Client: The target is "Transcriptional regulatory protein, C terminal" from Bacillota, possibly just one domain of it.

Target sequence: MKSNLGIKIDYDSHSVYIDGISIDLTPKEFELLYYFVENEGKILSREQILNRVWGYEYLGSPRTVDTHIYRLRIKLGNKADYINAVWGLGYKFEIKK

Starting antibody Fv: VH: QVQLVQSEAEVKKPGSSVKVSCKASGGIFDLAIISWVRQAPGQGLEWMGGIMPQFDSTNYAQKFQGRVTITADKSTSTAYMELSSLRSEDTAVYYCARGDLEDGGPVDGSYAYWGQGTLVTVSS VL: DIQMTQSPSSLSASVGDRVTITCRASQSISSYLNWYQQKPGKAPKLLIYAASSLQSGVPSRFSGSGSGTDFTLTISSLQPEDFATYYCQQGYSRYFTFGQGTKVEIK

The two are predicted to dock like this:
């Protein structure tokens, strides 16, 4: 059965579809979603996310991670609950049935 | 501007429960981290637990695990703390405190906004 | 849990004095250390976050320093309104903890 359960990502075209409907993500929101999907079921720390999406030389606040996850979850609509916080550890993407 | 208004003081008997409310106005409630901190008379501040309303995700200090329940109602921008099996040593002022994930201010775990406090007195 | 130990537990000082309060964590908390001021009957007020960042609206006579396990709050010239209890708090772990407090009294 199709593993994404309603999320389709095309990295080359930077296109994301939720239940067949295209959603418009900023470049950072797209990279964030892609990183989460690549690591389904794993807890990713804010530092891991920051380094992967913003780069290890990023000197700004780690809070940018939290803000972008909030914005991404709004755009994911009914798939927002696939991304959850884990107190003191980070965030996890997990497909829910 | 963020403001937190708590419910009124309560007097409770040992063995009962109390539920304190914390209504937030201003800011985006879903970006909040709401914590509950208590202070017994003449004592210091004690973190009890908190909630991230966006995720409906709670976390409790081990001391209060099993006695405290923290919830949030996004539709009213209100957080609640319920403490059960009250004892005389639970007499304290209970504060809600809010940190935000969105603003350019403090790193996670700092609380710029505090409610006025709710005195809960547990006596026979 | 990460234990936070403040020193001293209390101190007496005069208006104009330089006051230093220290906070030690039982393990490294990087720079996730906050300072609060509390006056009797009032909620705590955030002074310093991230060890050294001054919260908006807080007078510049307040400053914070440190990283890892050892942190300092300094009041460069104590004012009458600064007589209060001061708390450090770590925001590093999933279980936030406060120091026991330092009461600053008029001499």
């Amino acid at each position: 059965m199709k593993s994404n359960l309603g999320i389709k990502i095309d990295y080359d075209s930077h296109s994301v579809y939720i239940d067949g409907i295209s959603i418009d993500l900023t470049p950072k929101e797209f990279e964030l979603l892609y990183y989460f999907v690549e690591n389904e079921g794993k807890i990713l720390s804010r530092e891991q996310i920051l380094n992967r999406v913003w780069g290890y030389e990023y000197l700004g606040s780690p809070r940018t991670v939290d803000t972008h996850i909030y914005r991404l979850r709004i755009k994911l609509g009914n798939k927002a609950d696939y991304i959850n916080a884990v107190w003191g550890l980070g965030y996890k993407f997990e497909i829910k049935k | 501007q963020v403001q937190l208004v708590q419910s009124e003081a309560e007097v409770k008997k040992p063995g009962s429960s109390v539920k304190v409310s914390c209504k937030a106005s201003g800011g985006i409630f879903d970006l909040a981290i709401i914590s509950w901190v208590r202070q017994a008379p003449g004592q210091g501040l004690e973190w009890m637990g908190g909630i991230m309303p966006q995720f409906d995700s709670t976390n409790y200090a081990q001391k209060f695990q099993g006695r405290v329940t923290i919830t949030a109602d996004k539709s009213t921008s209100t957080a609640y703390m319920e403490l059960s099996s009250l004892r005389s040593e639970d007499t304290a002022v209970y504060y809600c405190a809010r940190g935000d994930l969105e603003d350019g201010g403090p790193v996670d775990g700092s609380y710029a906004y505090w409610g006025q406090g709710t005195l809960v007195t547990v006596s026979s | 849990d990460i234990q936070m130990t403040q020193s001293p537990s209390s101190l007496s000082a005069s208006v104009g004095d330089r006051v230093t309060i220290t906070c030690r964590a039982s393990q490294s908390i990087s720079s996730y250390l906050n300072w609060y001021q509390q006056k009797p009957g009032k909620a705590p007020k955030l002074l310093i976050y991230a060890a050294s960042s001054l919260q908006s609206g807080v007078p510049s006579r307040f400053s914070g320093s440190g990283s890892g396990t050892d942190f300092t709050l300094t009041i460069s010239s104590l004012q009458p309104e600064d007589f209060a209890t001061y708390y450090c708090q770590q925001g590093y772990s999933r279980y936030f903890t406060f120091g026991q407090g330092t009461k600053v009294e008029i001499k």

Consultant: Every structure and binding outcome here is a computer prediction rather than a measurement.

Client: Numbering each chain sequentially, what about heavy-chain methionine in place of Ile51, arginine in place of Phe55 and tyrosine in place of Asn59?

Consultant: Ile51 grazes the target's Trp87 and Asn59 rests against it, while Phe55 lies against target Arg73, Ile83, Asn84, Ala85 and Tyr91. The mutant comes out far behind in the prediction, with no reliable pose. Arginine may suit that partly hydrophobic patch poorly, but no edit is isolated.

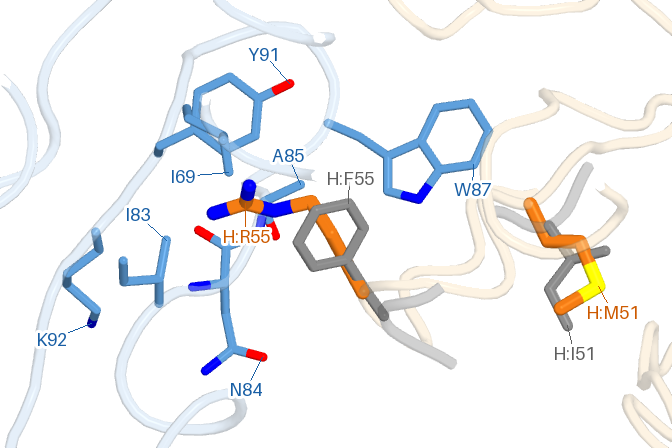
Heavy-chain Arg55 and Met51 overlaid on the parent's pose near target Ile83, Trp87 and Tyr91, with old side chains gray, new ones orange and target residues blue. Each close-up shows one of several predicted models, with close polar atoms joined by dashes; the text follows the consensus of the predictions, so the two can differ.

Client: Serine in place of heavy-chain Val107?

Consultant: Val107 has no consistent target contact. The prediction is essentially unchanged, so the parent stays. Serine reaches target Arg46, to no evident benefit.

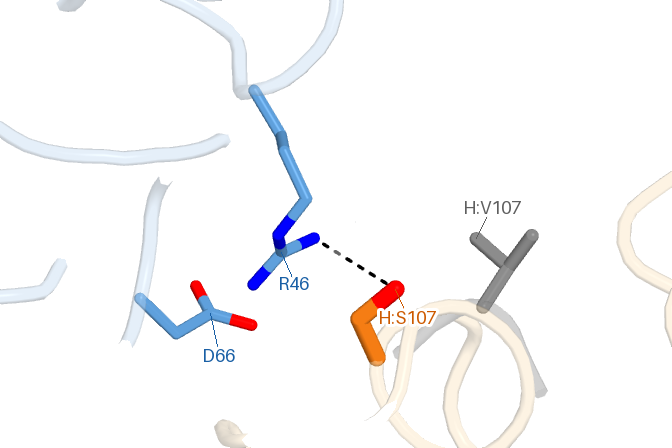
Serine replacing heavy-chain Val107, near target Arg46 and Asp66.

Client: Heavy-chain phenylalanine in place of Gln54, leucine in place of Pro106 and threonine in place of Asp108?

Consultant: Gln54 sits against target Tyr70 and Arg73, hydrogen-bonding to the arginine. Pro106 makes no lasting contact, and Asp108 brushes target Arg46 and Arg63. This mutant underperforms badly in silico and cannot be placed confidently. Losing glutamine's polar amide is one plausible cause.

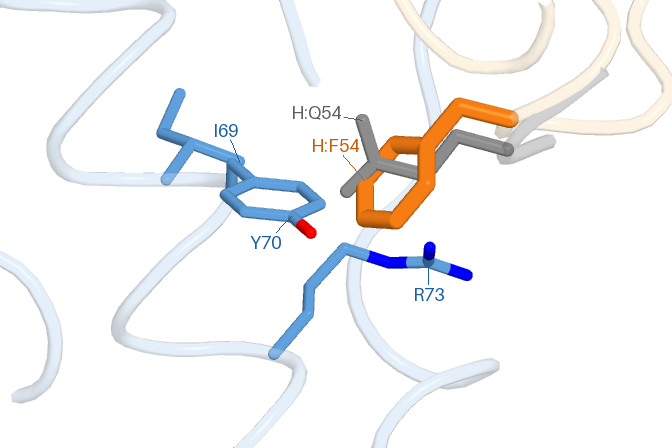
Phenylalanine replacing heavy-chain Gln54, near target Tyr70 and Arg73.

Client: Isoleucine in place of heavy-chain Phe55, alone?

Consultant: Phe55 covers the target patch spanning Arg73, Ile83 and Tyr91. The edit is expected to reduce affinity sharply, and no dependable pose emerges. Hydrophobicity alone seems insufficient; the broad, flat ring probably matters.

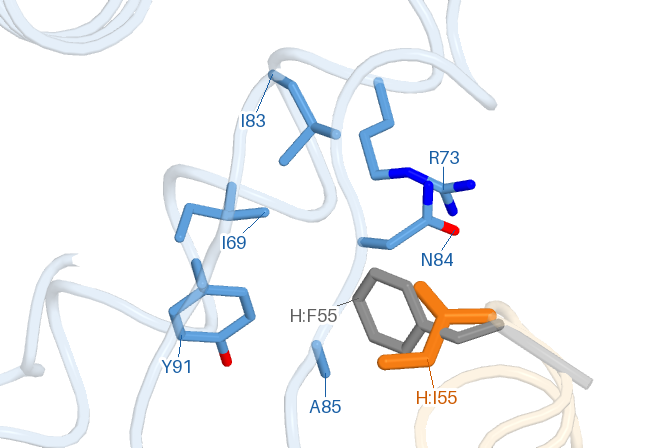
Heavy-chain Ile55 overlaid on the parent's pose near target Arg73, Ile83 and Tyr91.

Client: Phenylalanine in place of heavy-chain Met52?

Consultant: Met52 nestles against target Ala85 and Trp87. The mutant falls far behind in the prediction, without a trustworthy pose. A rigid ring may not fit where flexible methionine does.

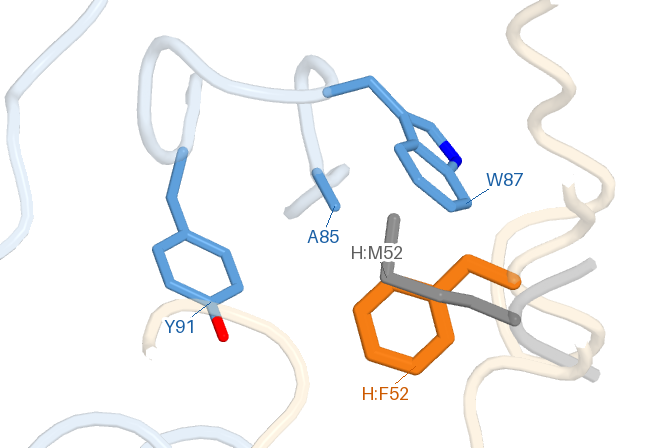
Phenylalanine replacing heavy-chain Met52, near target Ala85 and Trp87.

Client: Glycine in place of light-chain Arg94?

Consultant: Arg94 leans on target Trp87. The edit is expected to enhance affinity, and this mutant becomes the parent. Glycine only skims target Trp87 and Gly88, so removing a bulky, charged side chain may give that loop room.

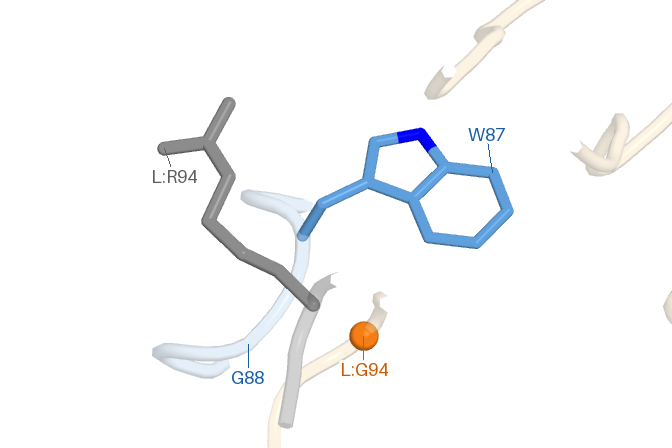
Glycine replacing light-chain Arg94, near target Trp87 and Gly88.

Client: Glycine in place of heavy-chain Val107?

Consultant: The valine still has no regular contact. The mutant ties with the parent in silico and is not kept. Glycine makes no steady contact either, though heavy-chain Phe55 picks up target Ile83.

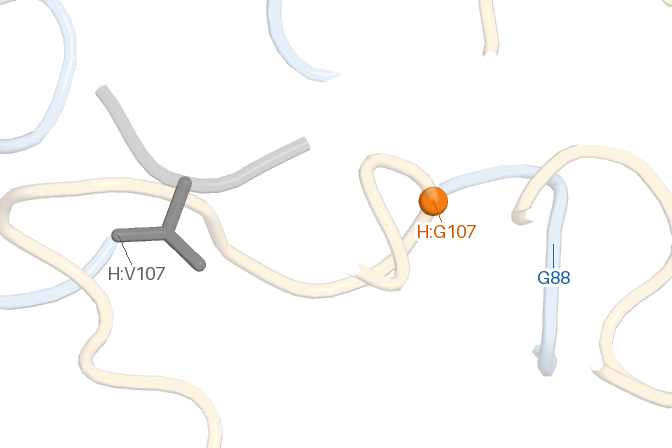
Glycine replacing heavy-chain Val107, near target Gly88.

Client: Heavy-chain asparagine in place of Leu101 and glycine in place of Asp108, with light-chain alanine in place of Ser93?

Consultant: All three touch the target lightly: Leu101 at Arg63 and Thr67, Asp108 at Arg63, and Ser93 at Trp87 and Gly88. The mutant comes out ahead in the prediction and is the new parent. Asn101 and Gly108 make no stable contact, and Ala93 just grazes target Gly88, so the contacts don't explain the gain.

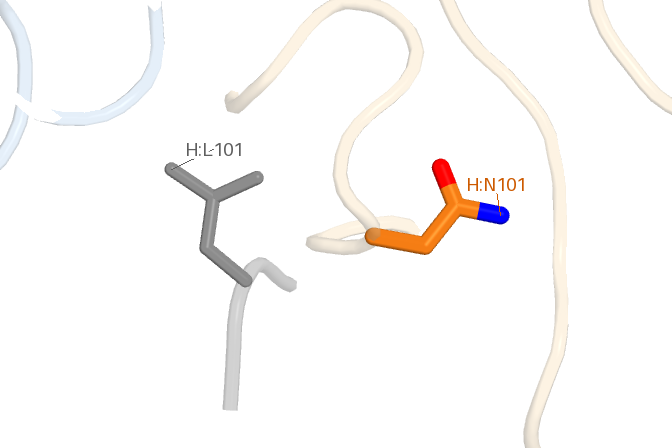
Asparagine replacing heavy-chain Leu101, with no target residue close enough to draw.

Client: Leucine back in place of heavy-chain Asn101?

Consultant: Asn101 has no steady partner. The reversal outperforms the parent in silico and takes over, retaining the other two edits. Leucine only brushes target Arg46, Asp66 and Tyr91, but other heavy-chain contacts appear: Ser57 gains a backbone hydrogen bond to target Trp87, Glu102 bonds to target Thr67, and Pro106 meets target Ala85. Leucine may help position its loop, and the previous gain probably came despite the asparagine.

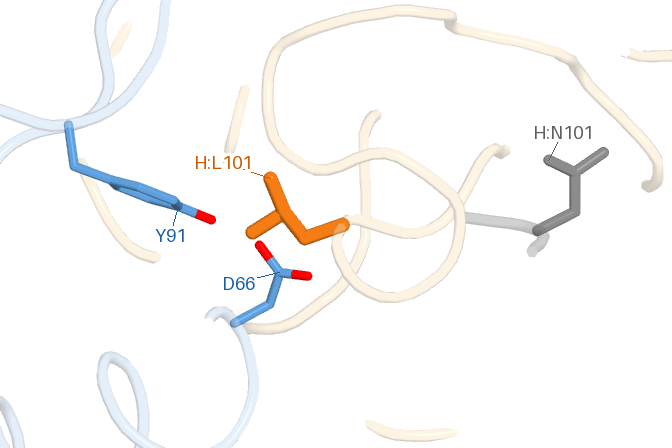
Leucine replacing heavy-chain Asn101, near target Asp66 and Tyr91.

Client: On this parent, isoleucine in place of heavy-chain Phe55?

Consultant: The ring still spans target Arg73, Ile83, Asn84, Ala85 and Tyr91. Predicted affinity again drops steeply, with no credible pose. The gains elsewhere apparently cannot compensate for the ring.

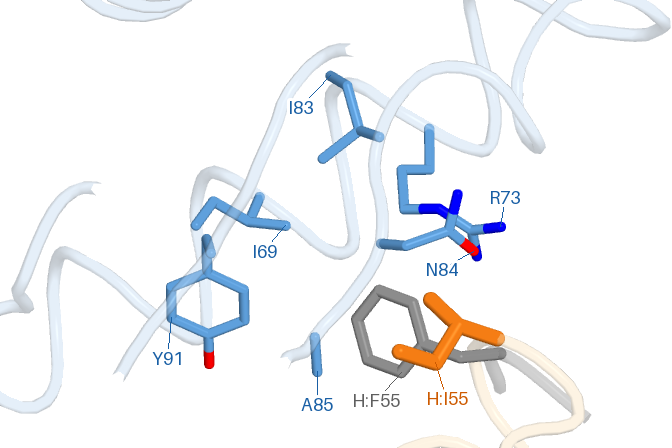
Heavy-chain Ile55 overlaid on the parent's pose near target Arg73, Ala85 and Tyr91.

Client: Heavy-chain asparagine in place of Leu31, aspartate in place of Leu101 and leucine in place of Val107?

Consultant: Leu31 rests on target Tyr70, Leu101 keeps its light contacts, and Val107 now lies against target Gly88 and Leu89. In silico, the mutant underperforms by a wide margin. Asn31 keeps Tyr70, Leu107 only grazes target Arg46 and Gly88, and Asp101 makes a backbone hydrogen bond with target Arg63. Heavy-chain Glu102 loses target Arg63 and Thr67, and Ser57 its backbone bond to Trp87. The loop may have shifted, though no single edit can be blamed.

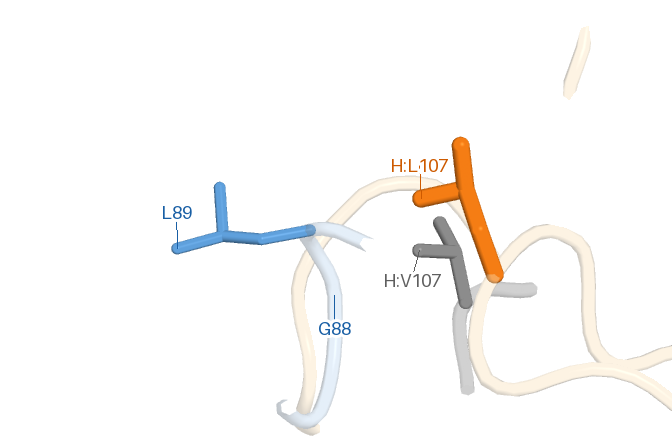
Leucine replacing heavy-chain Val107, near target Gly88 and Leu89.

Client: Just glutamate in place of heavy-chain Leu101?

Consultant: Leu101 skims target Arg46, Asp66 and Tyr91. The mutant comes out behind in the prediction. Glutamate engages target Arg63 as aspartate did, but the Ser57 backbone bond, the Glu102 bond to Thr67 and the Phe55 contact with Ile83 disappear. A polar residue here seems to support the surrounding interface less well than leucine.

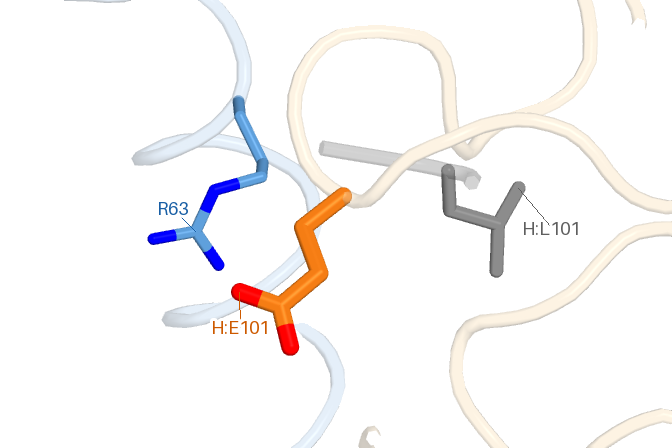
Glutamate replacing heavy-chain Leu101, near target Arg63.

Client: Heavy-chain tyrosine in place of Leu31, valine in place of Ile51 and arginine in place of Pro106?

Consultant: Leu31 contacts target Tyr70, and Ile51 grazes target Trp87. Pro106 now fits against target Ala85, Gly90 and Tyr91, bonding backbone to backbone with Gly88. These edits are expected to reduce affinity greatly. Tyr31 adds target Arg63 and Val51 changes little. Arg106 bonds to Gly88's backbone but loses proline's packing, a possible cause. Heavy-chain Ile28 also leaves target Tyr70, and the same Ser57 and Glu102 bonds vanish.

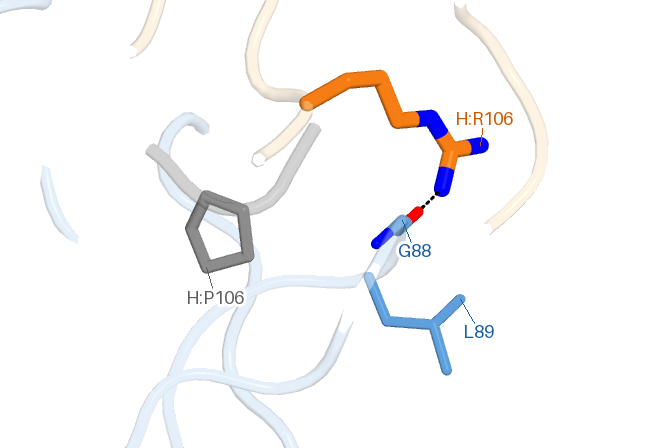
Arginine replacing heavy-chain Pro106, near target Gly88 and Leu89.

Client: Heavy-chain glycine in place of Asp30 and isoleucine in place of Pro106, with light-chain asparagine in place of Gly94?

Consultant: Asp30 sits on target Tyr70, Pro106 holds the contacts just described, and Gly94 skims target Trp87 and Gly88. The prediction puts this mutant far behind. Gly30 scarcely reaches Tyr70, and Ile106 keeps the backbone bond but loses Ala85. Asn94 presses on Trp87 while light-chain Phe96 loses it, consistent with crowding, though any of the edits could contribute.

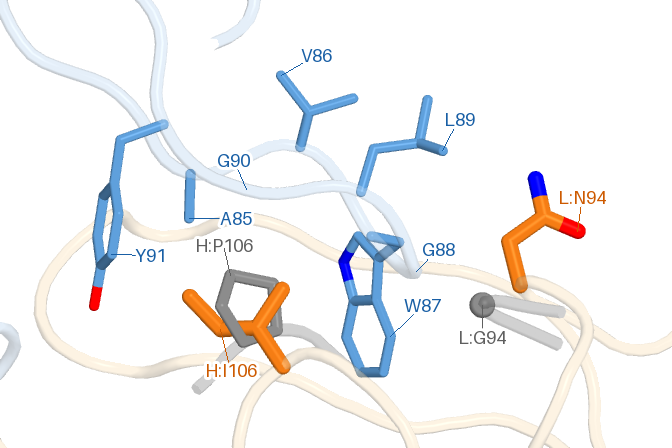
Heavy-chain Ile106 and light-chain Asn94 replacing proline and glycine, near target Ala85 through Tyr91.

Client: Threonine in place of heavy-chain Ile28?

Consultant: Ile28 lies against target Tyr70. Expected affinity is about the same, so the parent stays. Threonine, similarly branched, keeps that contact, and heavy-chain Thr58 gains a backbone hydrogen bond to target Trp87.

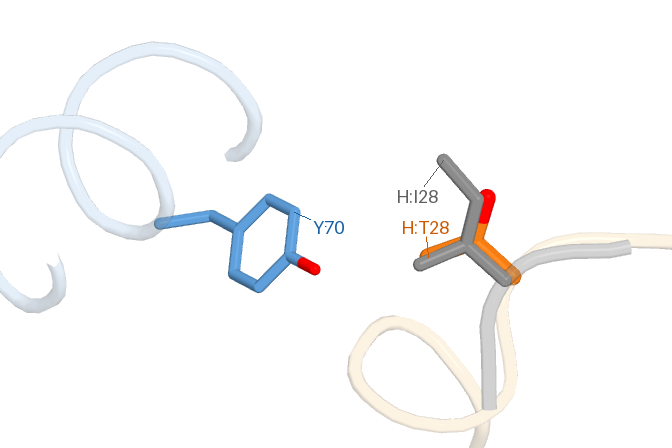
Threonine replacing heavy-chain Ile28, near target Tyr70.

Client: Aspartate in place of heavy-chain Ser57?

Consultant: Ser57 hydrogen-bonds to target Trp87. The mutant underperforms severely in silico. Aspartate keeps the bonding and adds packing, but heavy-chain Phe55, Glu102 and Pro106 lose target Ile83, Thr67 and Ala85, respectively. Its size or charge may displace the binder.

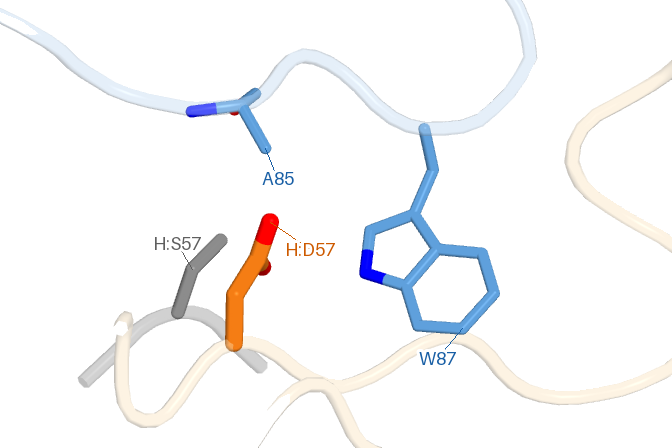
Aspartate replacing heavy-chain Ser57, near target Ala85 and Trp87.

Client: Which design is best overall?

Consultant: The current parent, with heavy-chain Gly108 and light-chain Ala93 and Gly94. It comes out far ahead of the start in the prediction, with a confidently modelled interface.

Final sequence: VH: QVQLVQSEAEVKKPGSSVKVSCKASGGIFDLAIISWVRQAPGQGLEWMGGIMPQFDSTNYAQKFQGRVTITADKSTSTAYMELSSLRSEDTAVYYCARGDLEDGGPVGGSYAYWGQGTLVTVSS VL: DIQMTQSPSSLSASVGDRVTITCRASQSISSYLNWYQQKPGKAPKLLIYAASSLQSGVPSRFSGSGSGTDFTLTISSLQPEDFATYYCQQGYAGYFTFGQGTKVEIK

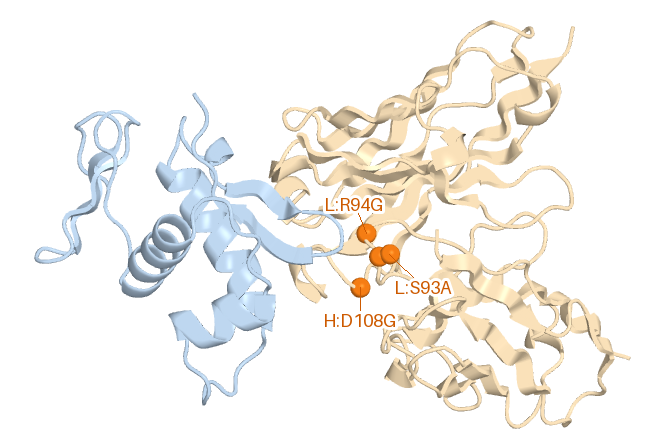
The final complex, with the target pale blue, the binder pale orange and side chains differing from the start as orange spheres.

Client: What does this target want from a binder?

Consultant: The predictions favor a heavy chain with an aromatic ring at 55 against the target's strand residues, flexible methionine at 52 and small serine at 57 beside target Trp87, and leucine at 101. Light-chain 94 does best as glycine, leaving Trp87 room.

The modelled interface also rests on heavy-chain Ile28, Asp30 and Leu31 around target Tyr70, Gln54 bonding to target Arg73, Glu102 forming a salt bridge with target Arg63, and Pro106 beside target Gly88. None of these is tested alone except Ile28, which tolerates threonine.

In the heavy chain, the predictions argue against isoleucine at 55, phenylalanine at 52, and acids at 57 or 101. A new contact seems worth little when it costs established ones nearby.